Substitutions in a minibinder against a bacterial PLAT domain-containing protein

The target came from a Cryomorphaceae bacterium protein containing a PLAT domain, and may be just one domain of it: MSQKVIVHARDNSTGKPQITGASGGRYALGSVLVINCSDDDEWEISEGGLHEVNANGVPDELIPSSALPGEFQAGCMVGSLDGGQTFFSVGTCLRMRILGGTKVEGNQVDLTLYCWDSDYENNEGRITATVSSEVDCPSS

The starting minibinder had 94 residues: GVKVKVEGDDIYVEIPIMVRKDNKKNVEVLALDVERSSNGPNYYIPIKAKLKISDIVVDIDVMVKVKGDVEVEKDVEELKNGVRIRIRIRRKPQ

Computed backbone of the complex, before any changes:
Amino acid sequence: MSQKVIVHARDNSTGKPQITGASGGRYALGSVLVINCSDDDEWEISEGGLHEVNANGVPDELIPSSALPGEFQAGCMVGSLDGGQTFFSVGTCLRMRILGGTKVEGNQVDLTLYCWDSDYENNEGRITATVSSEVDCPSS
Amino acid sequence: GVKVKVEGDDIYVEIPIMVRKDNKKNVEVLALDVERSSNGPNYYIPIKAKLKISDIVVDIDVMVKVKGDVEVEKDVEELKNGVRIRIRIRRKPQ
């Protein structure tokens, strides 16, 4: 199963006072998620100048990630499973298996996607993420 | 989710860095397995990271393929707002 998620560089920026993620869907425990963003799909990031970048964000040579919170590339795609309290890098490709958790309501986990940026107001554009999922069969 | 940096003869592979918005740590690396094997001129470096994100446990799988022999070093660094998994792949001198 797969679905497309439109993530906006400004509206879904982690730099906003109130962070709002783009919904990536709900997935059962045991799901394997593959999140893909095309290398050619770009948004416009204004951190340290104007940059058009794909989901991997601004190259480290232009804006060192070591100078940023969490050391994500500025303008990269990030995800969350807890409503934007904890972030992980998605980039142009991420494969992840959801194994379990004590706070998982109804055996479901909500995925949200964001643009990682601290200077969001002049960001523009969007990247479409494709979220594909499979549920592993339990052992008999 | 994998970030690749090239610095001279080194290739750095960074697997997702977790950042908590409210400055509290809720990410834990439960396991980090890095292997190195070869098939002809190619070396394969499967990386598996098991993470606890708040109360949710996930596996993240990455395969890195390089030409020629390499040295592999892994590191998990605790950051103010999360963790960083860094794999250094250094080409051996010719």

The site centered on a target strand and the loops around it. Binder residues 55 to 59 paired backbone to backbone with the target between Arg97 and Thr102, while binder Ile56, Val58 and Ile60 lay against nonpolar target side chains, including Leu81, Met96 and Val109. All structures here were modeled, and every binding effect is a prediction, not a measurement.

Mutant D61E was predicted to lower affinity relative to the starting design. Binder Asp61, on the pairing strand, had formed a salt bridge with target Arg95. Glutamate kept the charge and added length, but the mutant could not be placed reliably on the target, so the fate of that bridge was unknown.

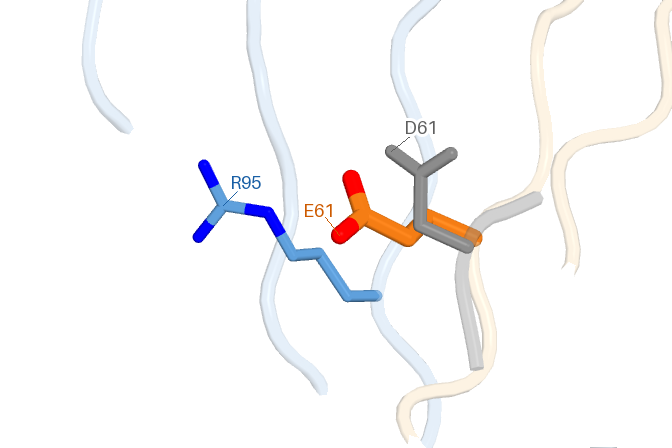
D61E near target Arg95, with the old side chain gray, the new one orange and target residues blue. Each close-up shows one of several predicted models, with close polar atoms joined by dashes; some don't hold up in repeat predictions, and the text doesn't count them.

With D59M introduced, predicted binding improved greatly, and this mutant became the current lead. On the same strand, binder Asp59 had offered only a backbone hydrogen bond to target Arg97. Methionine kept it and also packed against target Arg97 and Leu99. A flexible nonpolar side chain probably suited the leucine and the arginine's hydrocarbon stem better than a short acid.

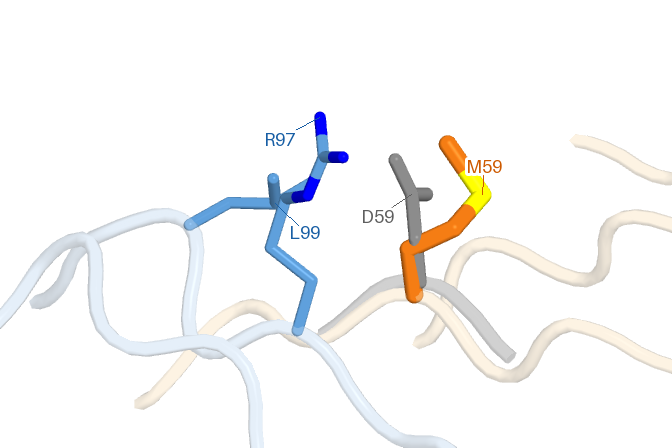
D59M with target Arg97 and Leu99.

N23V left the binder's predicted hold looser than that of the current lead. Binder Asn23, in a loop, had made no lasting target contact, whereas valine rested against target Gln85. The added contact did not explain the loss; perhaps the loop preferred a polar residue.

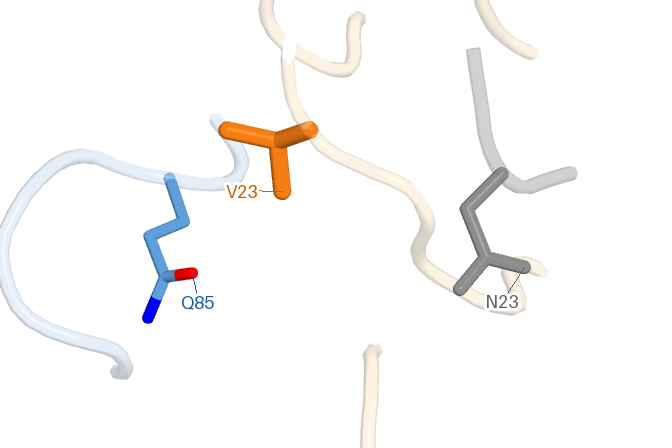
N23V beside target Gln85, with the old binder laid onto the new pose.

The I56V complex was computed to bind about as tightly as the current lead, which was retained. On the pairing strand, binder Ile56 had touched target Leu81 and Val109, and the shorter valine reached only Val109. Binder Pro16 and Met18 also shifted their contacts. The spot apparently tolerated a slightly smaller nonpolar residue.

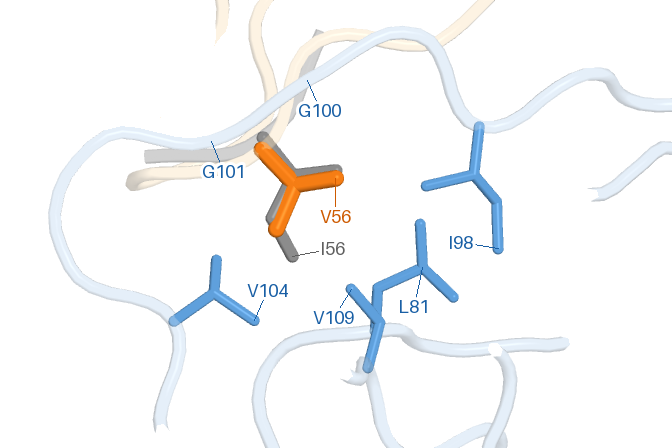
I56V among target residues including Leu81, Ile98 and Val109.

After P16T, the binder showed a large predicted loss in affinity. Binder Pro16, in the second strand, had packed against target Phe72. Proline's rigid ring may have fixed the local backbone while complementing the aromatic side chain, but the mutant's placement was too uncertain to tell.

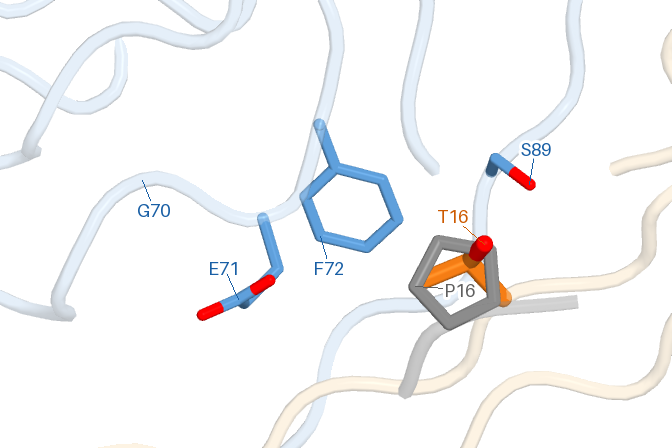
P16T near target Gly70, Glu71, Phe72 and Ser89.

Following K50S, the modeled complex was less stable. Binder Lys50, in the fifth strand, had lain against target Leu99, which serine hardly reached. Lysine's long hydrocarbon stem probably helped cover that leucine.

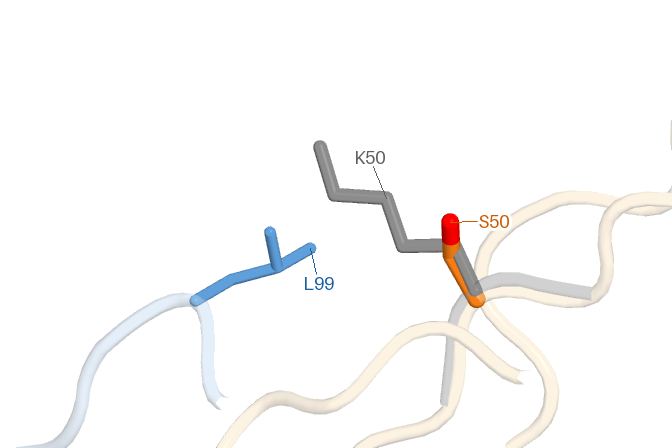
K50S with target Leu99.

Mutant V2I was predicted to lower affinity sharply. Neither valine nor isoleucine, near the binder's N-terminus, touched the target consistently. Neighboring binder Lys3 lost its hydrogen bond to the backbone of target Glu71, but the contacts hardly accounted for so large a drop.

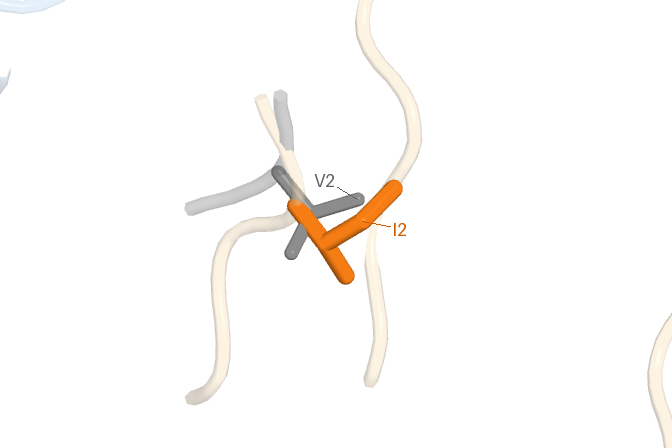
V2I, with no target residue close enough to be drawn.

When D55H was introduced, predicted binding weakened. This binder loop residue kept its backbone hydrogen bond with target Thr102, and histidine added packing there. However, binder Ser54 lost its hydrogen bond to target Asp82, and binder Met18 left target Trp116. Removing an acid near target Lys103 may also have hurt.

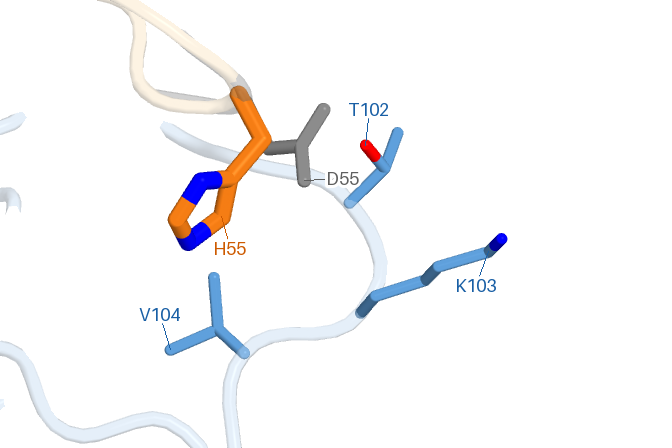
D55H with target Thr102, Lys103 and Val104.

V19S tightened the binder's predicted hold and joined D59M in the current lead. Binder Val19, in a loop, had only grazed target Gln85 and Thr86. Serine hydrogen-bonded to Thr86, and, among other shifts, binder Asn23 gained a hydrogen bond to Gln85. A small hydroxyl side chain seemed a better match for this polar patch.

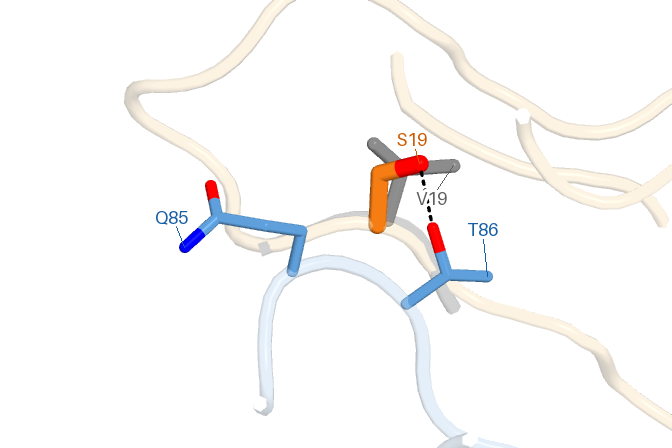
V19S with target Gln85 and Thr86.

The D55E complex was expected to bind about as tightly as the current lead, so the substitution was not kept. Glutamate still lay against target Lys103 and hydrogen-bonded to target Thr102, though no longer backbone to backbone. Alongside the histidine result, this suggested that the position favored an acid of either length.

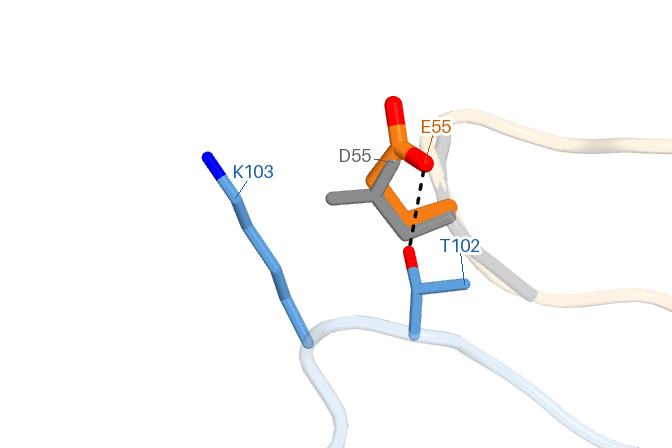
D55E with target Thr102 and Lys103.

After I53Y, the binder showed a steep fall in predicted affinity. Binder Ile53, in the fifth strand, had packed against target Thr86, and tyrosine reached target Phe87 and Phe88 as well. Yet binder Ser19 lost its hydrogen bond to Thr86, and binder Arg20 left target Ile19. The ring may have crowded the neighboring binder loop out of position.

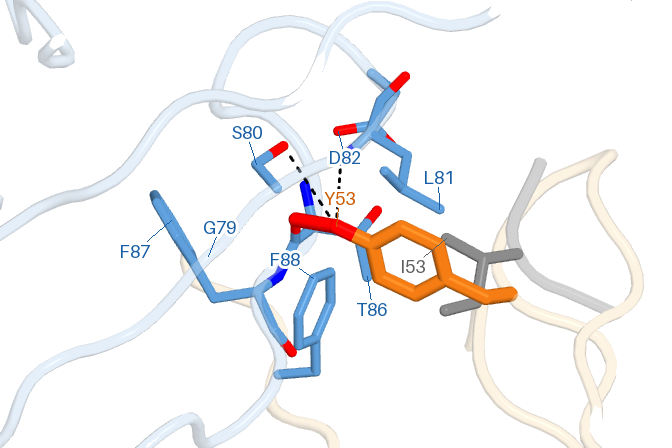
I53Y among target residues including Asp82, Thr86, Phe87 and Phe88.

Following V2H, the modeled complex was about equally stable, and the current lead stood. Histidine just brushed target Ser89, while binder Lys3 lost its salt bridge with target Asp60. Since histidine was tolerated, size alone could not explain the earlier isoleucine result.

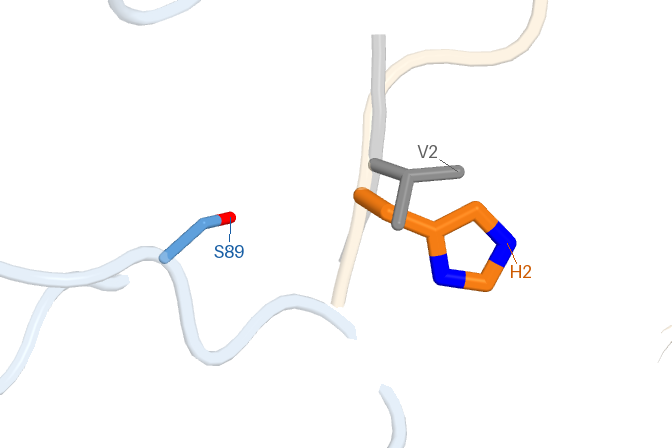
V2H beside target Ser89.

Mutant L79Y was predicted to enhance affinity and became the current lead, carrying D59M/V19S with it. Binder Leu79, in the seventh strand, had touched target Glu71, whereas tyrosine packed against target Pro69. Elsewhere, binder Met18 moved from Glu71 to target Gly70, and binder Ser19 switched its hydrogen bond to the backbone of target Gln85. Aromatic rings often sit well on proline, but these shifts left the source of the gain uncertain.

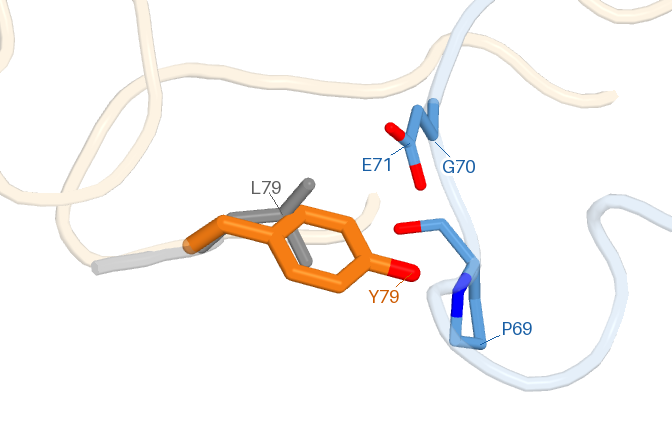
L79Y with target Pro69, Gly70 and Glu71.

With Y79W introduced, predicted binding weakened greatly. Tryptophan lost the packing on target Pro69 and scarcely met target Glu71. Binder Arg84 also left target Gly70, and binder Arg20 lost its hydrogen bond to the backbone of target Lys16. The larger ring system may have disturbed how the binder sat.

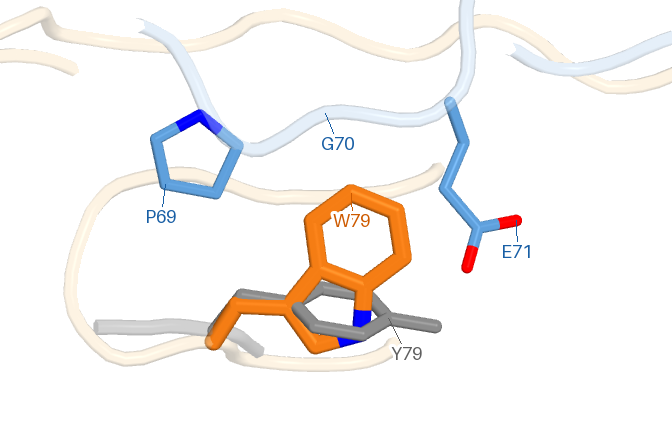
Y79W with target Pro69, Gly70 and Glu71.

S19Q left the predicted hold much looser. Glutamine lay against target Thr86 instead of hydrogen-bonding to the backbone of target Gln85. Next door, binder Arg20 abandoned the backbone of target Thr14 and Lys16 for Gln85. Polarity alone was apparently insufficient at position 19, where the side chain also had to be small.

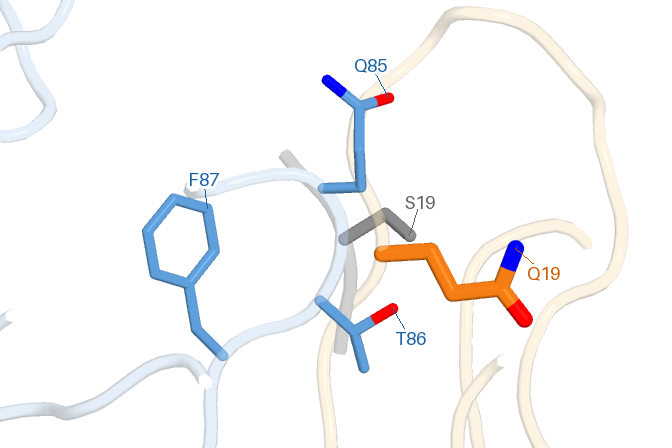
S19Q with target Gln85, Thr86 and Phe87.

The I56H complex was computed to bind less tightly than the current lead. Histidine kept the packing on target Leu81 and Val109 and added a hydrogen bond to the Leu81 backbone, while binder Tyr79 and Arg84 lost contact with target Pro69 and Gly70. A polar ring probably fitted this nonpolar spot less well than isoleucine or valine.

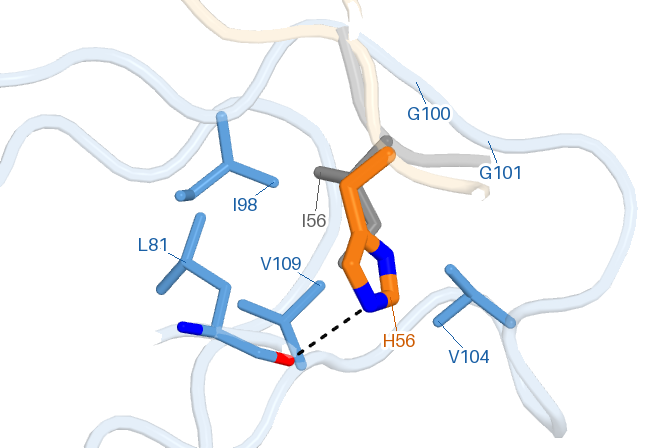
I56H among target residues including Leu81, Ile98 and Val109.

After Y79E, the binder showed rough parity in predicted affinity with the current lead, and tyrosine stayed. Glutamate made no persistent target contact, so packing on target Pro69 was evidently dispensable. New contacts, such as binder Arg20 against target Trp116 and binder Asn26 with target Thr86, may have offset the losses.

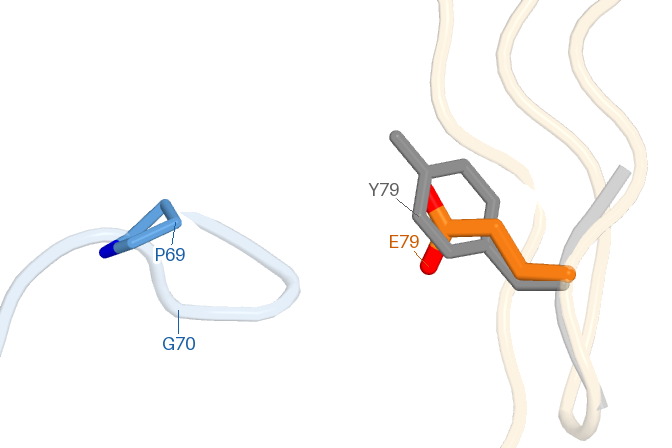
Y79E near target Pro69 and Gly70.

Following R20Y, the modeled complex was far less stable. Binder Arg20, in a loop, had hydrogen-bonded to the backbone of target Thr14 and Lys16. Tyrosine instead packed against target Ile19 and Phe87 and made a backbone bond with target Gln85, which binder Ser19 released. The ring probably could not replace arginine's reach and hydrogen-bond donors.

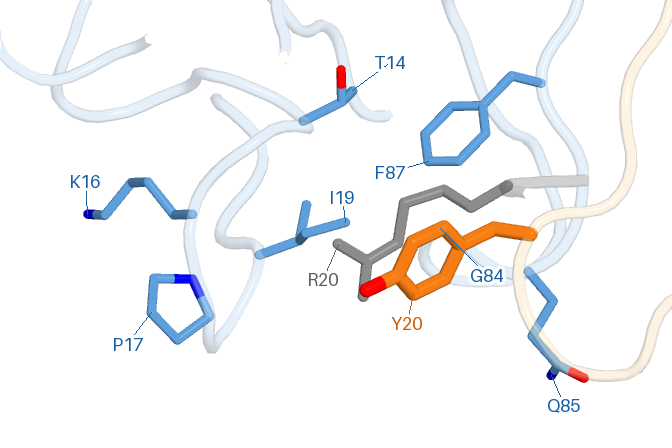
R20Y among target residues including Thr14, Lys16, Ile19, Gln85 and Phe87.

The best design overall was D59M/V19S/L79Y, predicted to bind far better than the start, with a confidently modeled interface: GVKVKVEGDDIYVEIPIMSRKDNKKNVEVLALDVERSSNGPNYYIPIKAKLKISDIVVMIDVMVKVKGDVEVEKDVEEYKNGVRIRIRIRRKPQ

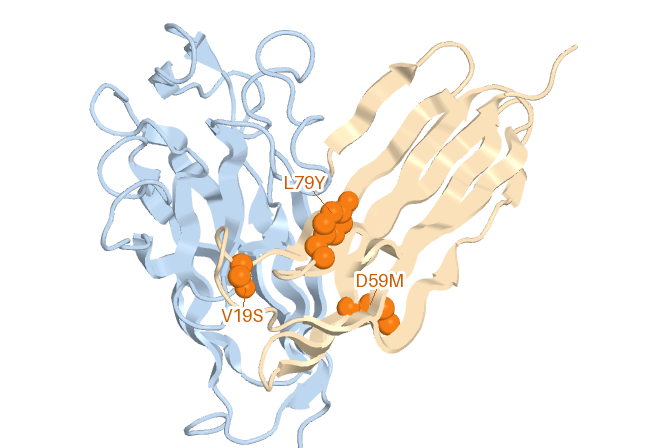
The final complex, with the target pale blue, the binder pale orange and the side chains that differ from the start as orange spheres.

For this target, the predictions favored a binder strand paired with the target from Arg95 to Thr102. Along it, they favored an acid at 55, isoleucine or valine at 56, and aspartate at 61, facing target Arg95. Methionine at 59 gave the largest gain, and with binder Lys50 it covered target Leu99. Binder Val58 and Ile60 against target Met96, and binder Gly1 bonded to the target backbone, were part of the interface but went untested.

Beyond that strand, the predictions favored proline at 16 against target Phe72, a small serine at 19 beside target Gln85, and arginine at 20 reaching the backbone of target Thr14 and Lys16. Position 79 accepted tyrosine or glutamate. They disfavored aromatic rings at 20 and 53, tryptophan at 79, glutamine at 19, histidine at 55 or 56, valine at 23 and isoleucine at 2. Extra contacts at one position often came with weaker predicted binding when contacts elsewhere were lost.